# Side chains at the interface of a minibinder and RusA

The target is crossover junction endodeoxyribonuclease RusA.

Target sequence: MPTSVQDKMTDLRLTLPWPPTLNSIWRAVQGRIVLSAAARDYKRAVAKLLPVGKAAAPLTGRLMVWVTLYPPSTMGKRKWDIANREKIMIDCLTDQRIWLDDSQIDALVLLRGGADGIGRAEFTIQTITDDNRL

Starting binder: MVSYPLDESVRRLLISIAIRLLQFESGKVEEAVIRIKGFRVRARRGKSKARMKDKVYEDEDGNLVIELEYKGKPYKFVFSFEEEQ

Folding the sequences together gives this model.
């Protein structure tokens, strides 16, 4: 790729599948709390997706993370909560060592996208410098 | 009781987020949820006046308000704060 300048960008962009809600991650079985099948399937899907796309060592600085959630078309016009789906995605990215620890995230911005196919989440991950922090 | 002003680093991050929201989806973003330094912040669009310079201020309810011009059009963002438990 002789003309690409993408190596000079500070942003990391990722796409993850449409995530389950926080309330649907856990299931009570025989008096114990365990991961639901949906949560296990999601973690597995992300693990398959990211090792192929992983390019570099984990990010080590302070981070601003932007997430646009595109619900599946089956959601239709139903209202859905923008702020109850981030936990499993953040955990998956930590497990896959996109960053070292989620405490690096100084700001997490969650946005609504339009309904789209089977749904997805688009991430933009920025390292915070003194210029953007001031 | 802690209300406003917030830490200056939080305020500056929210200003930069407002500018980025205007760049996103041709400025059509109506709301965002932001988790920042132990706060949950709801950003929403407000009605803006065309005759004002860029302004950052606190309203009567303690919200951070940012009014700015972007690509010749006026925009207003209202950030309301909740402490996370």
């Amino acid at each position: 790729m002789p003309t690409s300048v993408q190596d000079k960008m500070t942003d990391l962009r990722l796409t993850l599948p449409w995530p389950p809600t926080l309330n649907s991650i856990w299931r009570a079985v025989q008096g114990r709390i365990v991961l639901s099948a949906a949560a296990r399937d999601y973690k597995r899907a992300v693990a398959k997706l990211l090792p192929v796309g992983k390019a570099a060592a984990p990010l080590t600085g302070r981070l601003m993370v932007w997430v646009t959630l595109y619900p599946p078309s089956t959601m239709g016009k139903r209202k859905w909560d923008i702020a109850n789906r981030e936990k499993i995605m953040i955990d998956c990215l930590t497990d896959q060592r996109i960053w070292l620890d989620d405490s690096q995230i100084d700001a997490l911005v969650l946005l609504r996208g339009g309904a789209d196919g089977i749904g997805r989440a688009e991430f933009t991950i920025q390292t915070i410098t003194d210029d953007n922090r001031l | 009781m802690v209300s406003y002003p917030l830490d200056e680093s939080v305020r500056r991050l929210l200003i930069s987020i407002a500018i980025r929201l205007l760049q996103f989806e041709s400025g059509k973003v109506e709301e965002a949820v932001i988790r920042i330094k132990g706060f949950r912040v709801r950003a929403r669009r407000g009605k803006s006046k065309a005759r004002m310079k860029d302004k950052v201020y606190e309203d009567e309810d303690g919200n951070l308000v940012i009014e700015l011009e972007y690509k010749g059009k006026p925009y207003k963002f209202v950030f309301s704060f909740e402490e996370e438990q």

All structures here, and the effects of every substitution on binding, are computed predictions rather than measurements.

## The binder's first strand and helix

The first variant makes p.Val33Met in the binder's first strand, where valine lies against RusA Ile82, Ala83 and Leu110 and shares a backbone hydrogen bond with Leu110. Bearing this substitution, the binder is predicted to bind with about unchanged strength, so the starting design remains the reference, our best so far. Methionine gives up Ile82 but keeps the rest, suggesting that the main chain matters most here.

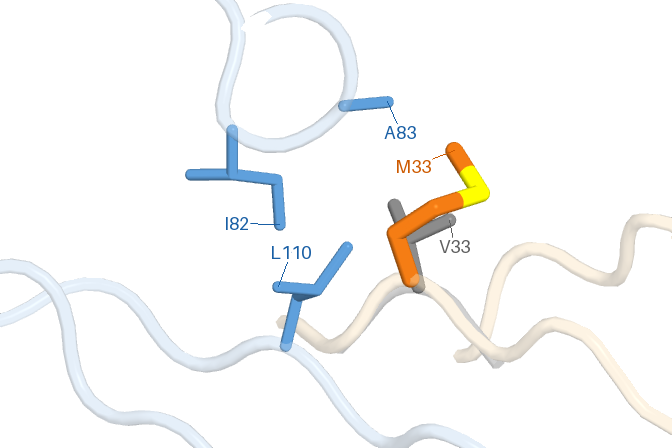
Binder p.Val33Met, with the old side chain gray, the new one orange, and RusA Ile82, Ala83 and Leu110 blue. Dashes in these pictures mark polar contacts in a single prediction; some don't hold up in repeat predictions, and the text doesn't count them.

In p.Ile17Asp/p.Arg20Trp/p.Glu25Phe/p.Lys37Gln, the helix loses Ile17, seated on RusA Met64, Trp66 and Val109, and Arg20, also on Trp66. Binder Glu25 and Lys37 only graze RusA Tyr70 and Asp106, respectively. The computed verdict is strongly destabilizing for binding. No reliable binding mode emerges; putting aspartate on a hydrophobic patch is one likely cause.

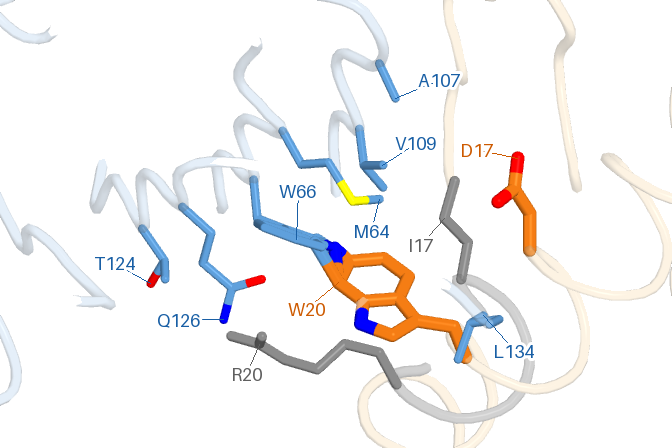
Binder p.Ile17Asp/p.Arg20Trp with RusA Met64, Trp66, Val109 and Gln126.

Next, p.Tyr4Glu/p.Val29Ile/p.Leu68Phe/p.Lys73Glu changes a loop valine that brushes RusA Leu111 and three residues without consistent target contacts. With these changes, the complex is expected to form less readily. Binder Ile29 now rests on Leu111, so the contacts do not explain the loss.

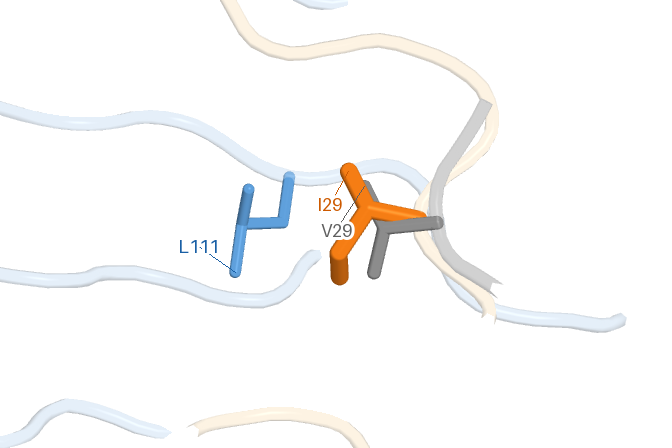
Binder p.Val29Ile beside RusA Leu111.

The variant p.Ser9Trp/p.Arg20Leu/p.Glu31Tyr/p.Ile36Lys replaces an unengaged serine, the arginine on RusA Trp66, a strand glutamate salt-bridged to RusA Arg112, and an isoleucine on RusA Ala107. It greatly weakens predicted affinity. The binder cannot be placed with confidence, perhaps because it loses an ion pair while a charge replaces a nonpolar contact.

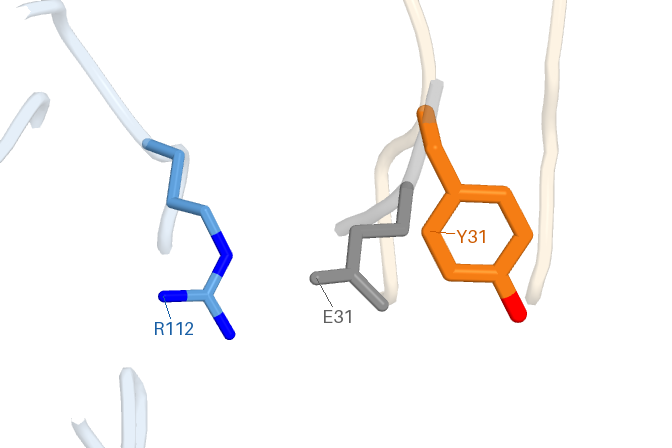
Binder p.Glu31Tyr with RusA Arg112, the variant superposed on the earlier design's pose.

On its own, p.Arg20Gln shortens and neutralizes the helix side chain lying on RusA Trp66. This binder is predicted to stick better than the reference, and replaces it. Glutamine keeps Trp66 and adds a hydrogen bond to RusA Gln126, while binder Leu13 and Phe24 settle onto RusA Met64 and Trp66. The added bond and closer helix packing plausibly account for the gain.

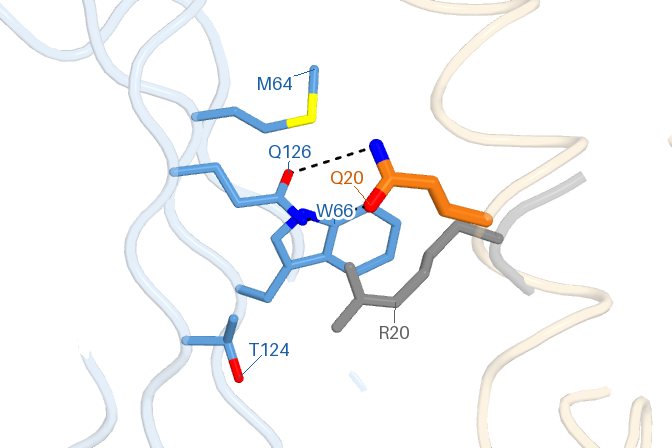
Binder p.Arg20Gln among RusA Met64, Trp66, Thr124 and Gln126.

## Packing across the RusA sheet

The substitution p.Ala32Phe enlarges a strand residue that skims RusA Val109, Leu110 and Leu111. In its presence, modelled binding appears diminished. The ring reaches Leu111, and binder Arg35 and Arg40 gain packing on RusA Glu86 and Ala83, but binder Phe24 loses RusA Trp66 and Leu111. The new ring probably crowds out the helix's own.

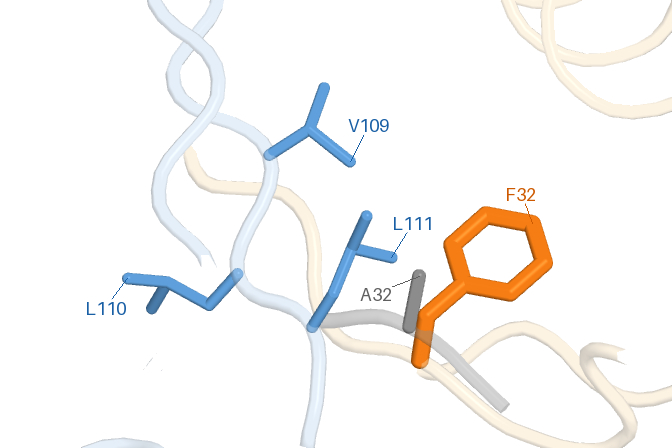
Binder p.Ala32Phe against RusA Val109, Leu110 and Leu111.

With p.Arg12Gln/p.Phe24Ile/p.Ile34Phe/p.Arg35Lys, the helix changes where it meets RusA Arg133 and Leu134 (position 12) and Trp66 and Leu111 (position 24). In the binder's strand, Ile34 covers RusA Val109, while Arg35 salt-bridges RusA Glu86 and pairs with the Leu108 backbone. So altered, the binder is predicted to bind far less strongly. No dependable complex results; crowding at Val109 or a poorer reach to Glu86 could contribute.

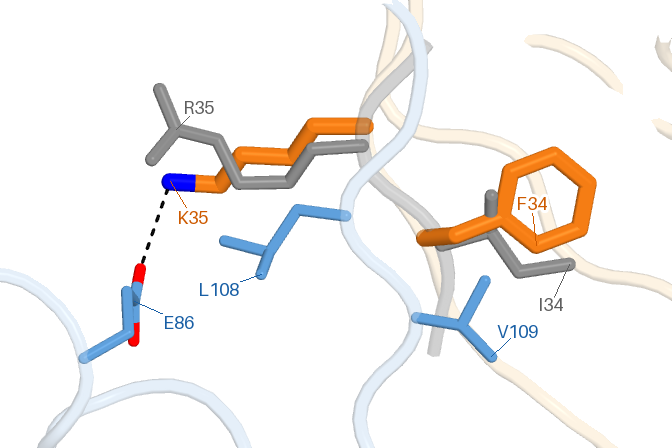
Binder p.Ile34Phe/p.Arg35Lys with RusA Glu86, Leu108 and Val109.

Now take p.Ser9Glu/p.Ser16Asn/p.Glu25Tyr/p.Val33Asp. In the reference, Ser9 has no regular partner, Ser16 grazes RusA Asn132, Glu25 hydrogen-bonds to RusA Tyr70, and Val33 meets RusA Ile82 and Leu110. The predicted effect is stabilizing for binding, and all four are carried forward. Binder Tyr25 takes over RusA Trp66 and Leu111 from Phe24, and Asp33 preserves the valine's contacts. Binder Asn16 skims RusA Met64, where Leu13 loosens, and Glu9 approaches the like-charged RusA Asp106. Aromatic packing may outweigh those costs, though no variant isolates it.

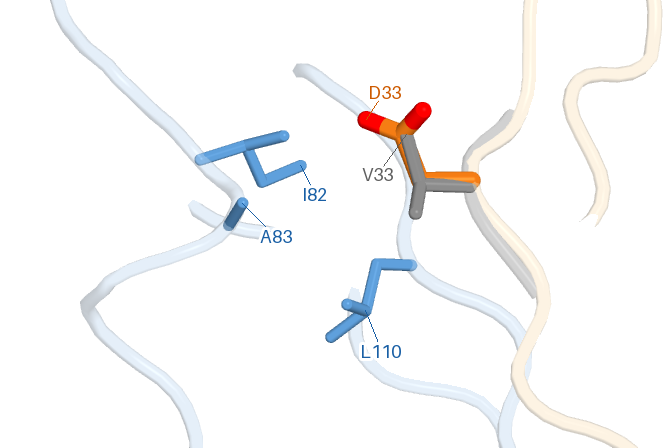
Binder p.Val33Asp beside RusA Ile82, Ala83 and Leu110.

The helix variant p.Leu13Asn/p.Ile17Gln/p.Gln20Ala/p.Tyr25Phe alters a leucine lightly touching RusA Met64, Asp106 and Ile128, plus three residues on RusA Trp66. The complex is expected to form much less readily. Its geometry is uncertain, but a polar residue at position 17 and removal of the amide that bonds to RusA Gln126 are reasonable suspects.

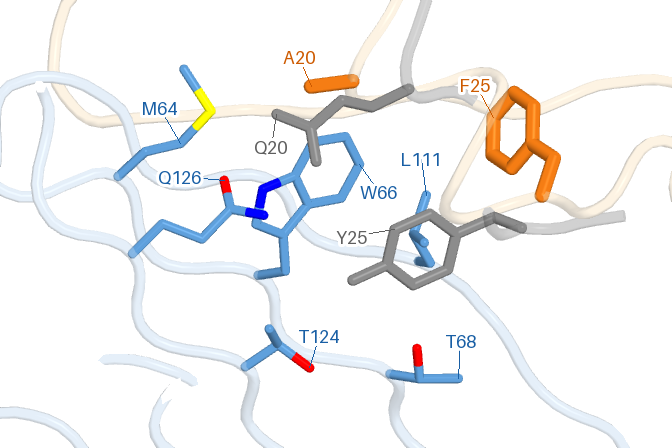
Binder p.Gln20Ala/p.Tyr25Phe with RusA Trp66, Leu111 and Gln126, the variant superposed on the earlier design's pose.

## The periphery and the surface around RusA Trp66

Near the binder's N terminus, p.Val2Ser changes a loop residue with no lasting target contact. The variant is predicted to stick about as well as the reference, which stays. Serine finds no partner either, which probably explains the indifference.

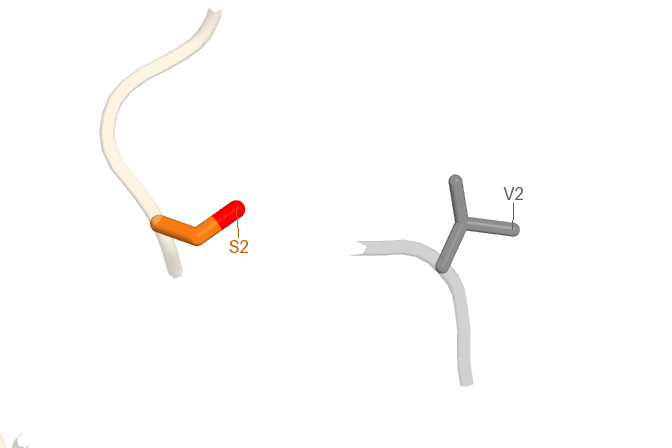
Binder p.Val2Ser, the old binder superposed on the new pose, with no RusA residue near enough to draw.

In p.Leu21Met/p.Tyr25Arg/p.Asp33Leu/p.Ile34Leu, both outgoing helix residues cover RusA Trp66 and Leu111, the aspartate meets RusA Ile82 and Leu110, and the isoleucine meets RusA Val109. Computed binding appears sharply diminished. There is no trustworthy arrangement to inspect, though trading a ring for a charge over nonpolar surface may hurt.

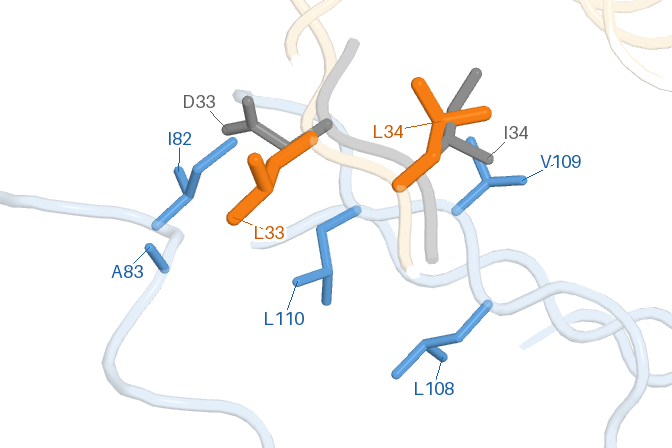
Binder p.Asp33Leu/p.Ile34Leu with RusA Ile82, Val109 and Leu110.

All three residues replaced in p.Gln20Asp/p.Leu21Phe/p.Tyr25Trp lie against RusA Trp66. Bearing these substitutions, the binder is predicted to bind much less strongly. Its placement is unresolved; two larger side chains may overfill the site, and aspartate may fall short of RusA Gln126.

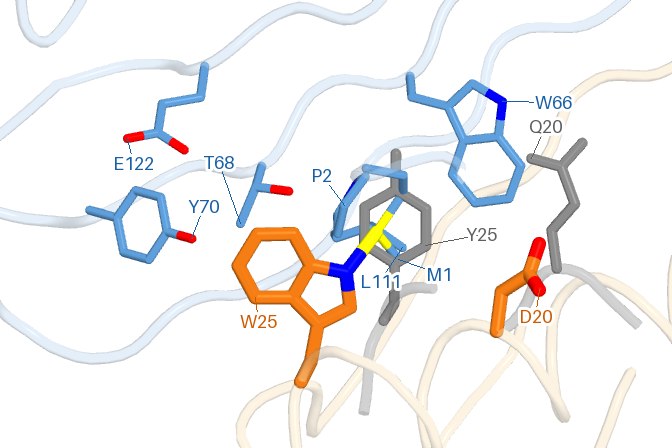
Binder p.Gln20Asp/p.Tyr25Trp with RusA Trp66, Thr68, Tyr70 and Leu111.

The variant p.Glu9Lys/p.Leu13Lys/p.Leu21Asn reverses the charge near RusA Asp106, replaces the leucine skimming RusA Ile128, and swaps the one on RusA Trp66 and Leu111. The predicted verdict is heavily destabilizing for binding. No convincing complex forms in the model, so any relief of repulsion is presumably outweighed by losing the hydrophobic leucines.

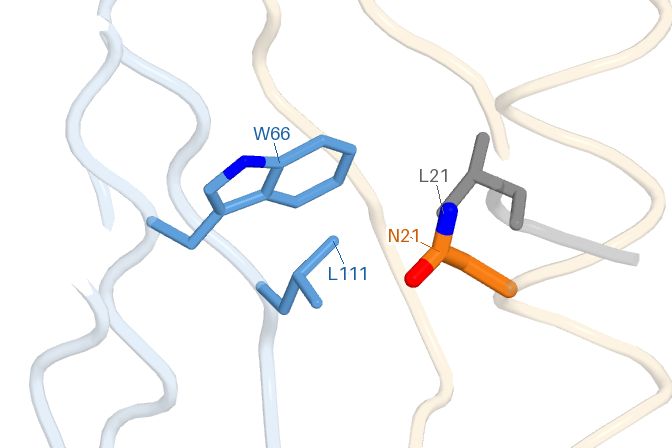
Binder p.Leu21Asn beside RusA Trp66 and Leu111.

## The strand edge and adjoining loop

With p.Ile36Val/p.Lys37Leu/p.Phe77Tyr, we change the isoleucine on RusA Ala107, the loop lysine grazing RusA Asp106, and a phenylalanine without a steady target partner. The complex is expected to form more readily, and this becomes the reference. Binder Val36 eases off Ala107 and Tyr77 stays unengaged, but Leu37 lies against Asp106 and makes a backbone hydrogen bond with it. Binder Asn16 also bonds to the backbone of RusA Asn132. Longer main-chain pairing is a plausible reason, though no single substitution can be credited.

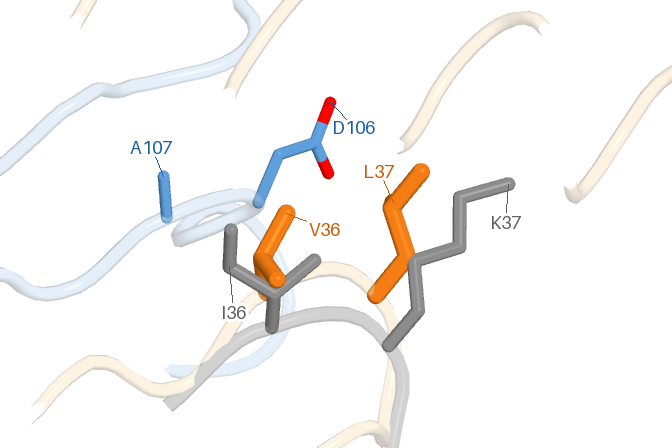
Binder p.Ile36Val/p.Lys37Leu with RusA Asp106 and Ala107.

Next, p.Gln20Arg/p.Asp33Tyr/p.Phe39Leu/p.Glu69Thr replaces the glutamine at RusA Trp66 and Gln126, the aspartate at RusA Ile82 and Leu110, and two unengaged residues. It leaves predicted affinity about as is, and is not kept. Binder Arg20 now holds both of glutamine's contacts and salt-bridges RusA Asp11, so the Gln126 bond does not require glutamine. Binder Tyr33 keeps the backbone bond but not the packing at Leu110, and Arg12 and Asn16 release RusA Arg133 and Asn132. Gains and losses may cancel.

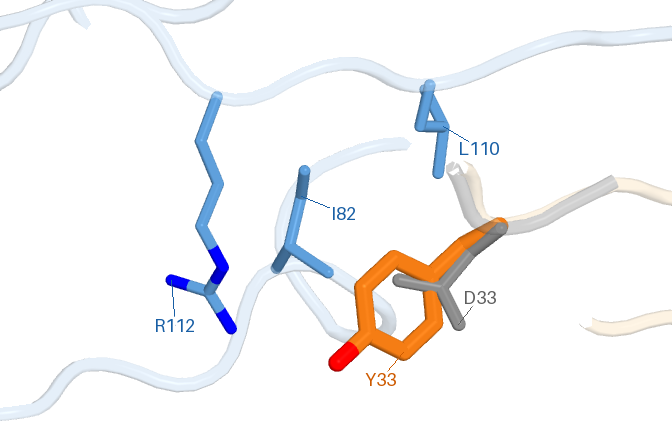
Binder p.Asp33Tyr with RusA Ile82, Leu110 and Arg112.

## The middle of the helix

The variant p.Leu13Lys/p.Ile17Val/p.Ile19Leu/p.Tyr25Glu alters residues resting, in order, on RusA Ile128; Met64, Trp66 and Val109; Leu134; and Trp66 and Leu111. It is predicted to stick far worse than the reference. Binder Val17 and Leu19 disengage, Glu25 merely brushes RusA Tyr70, and contacts with RusA Asn132 and Arg133 vanish. Although binder Lys13 finds RusA Leu134 and Phe24 regains Leu111, the helix seems to have lost much of its hydrophobic seat.

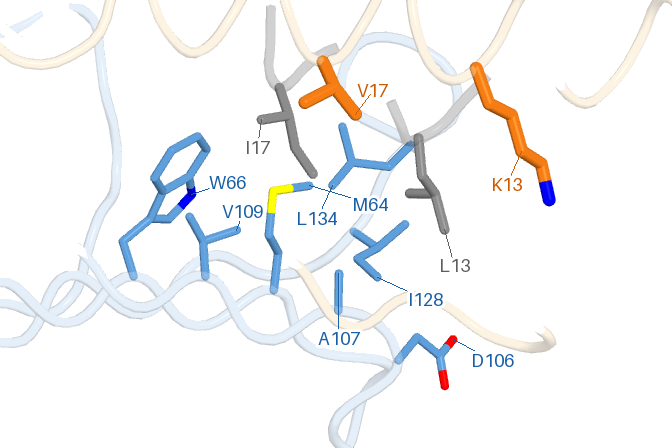
Binder p.Leu13Lys/p.Ile17Val with RusA Met64, Trp66, Val109, Ile128 and Leu134.

The substitution p.Ile17Leu moves a branch in the side chain on RusA Met64, Trp66 and Val109. In its presence, modelled binding appears greatly diminished. Leucine touches the same residues, so the contacts offer no explanation; isoleucine's β-branched shape may simply fit better.

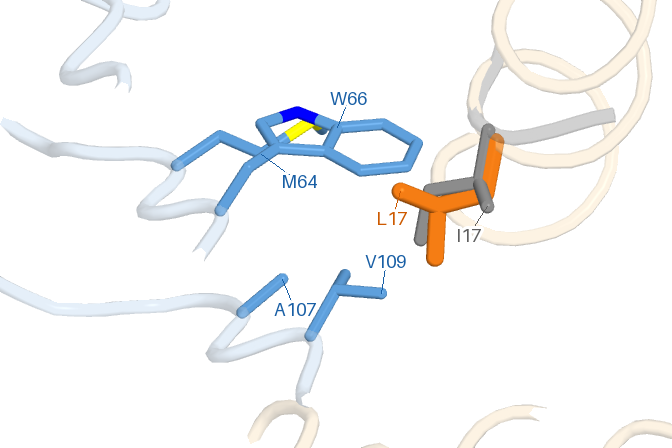
Binder p.Ile17Leu among RusA Met64, Trp66, Ala107 and Val109.

## The whole interface

The best design carries p.Ser9Glu/p.Ser16Asn/p.Arg20Gln/p.Glu25Tyr/p.Val33Asp/p.Ile36Val/p.Lys37Leu/p.Phe77Tyr. Its interface is confidently modelled, and its predicted binding is far better than the starting design's.

Final binder: MVSYPLDEEVRRLLINIAIQLLQFYSGKVEEADIRVLGFRVRARRGKSKARMKDKVYEDEDGNLVIELEYKGKPYKYVFSFEEEQ

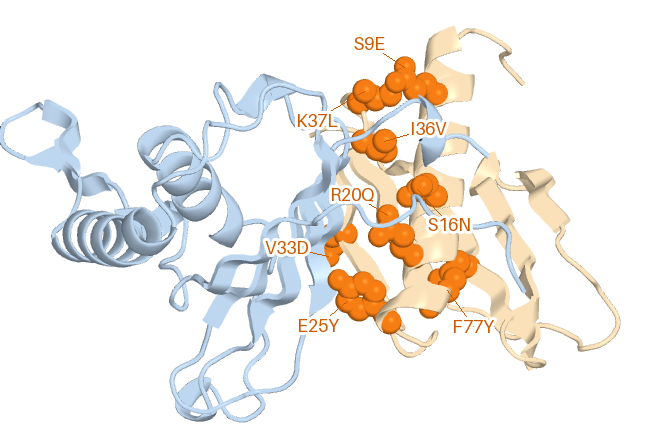
The final complex, with RusA pale blue, the binder pale orange, and side chains that differ from the start as orange spheres.

The predictions favor a helix presenting a closely fitted hydrophobic face to RusA Met64, Trp66, Val109 and Leu111. On the binder, that means isoleucine at 17 and a side chain at 20, such as glutamine, that lies on Trp66 while hydrogen-bonding to RusA Gln126. Binder Leu21 and Tyr25 complete the face, though their support comes only from combined substitutions.

They also favor a strand and adjoining loop whose positions 33, 35 and 37 pair with the backbone of RusA Leu110, Leu108 and Asp106. Position 33 accepts varied side chains, whereas binder Ile34 on RusA Val109 and Arg35 opposite RusA Glu86 look worth keeping. The predictions argue against a bulky ring at 32, polar or charged replacements at 17 and 21, and even leucine in place of Ile17.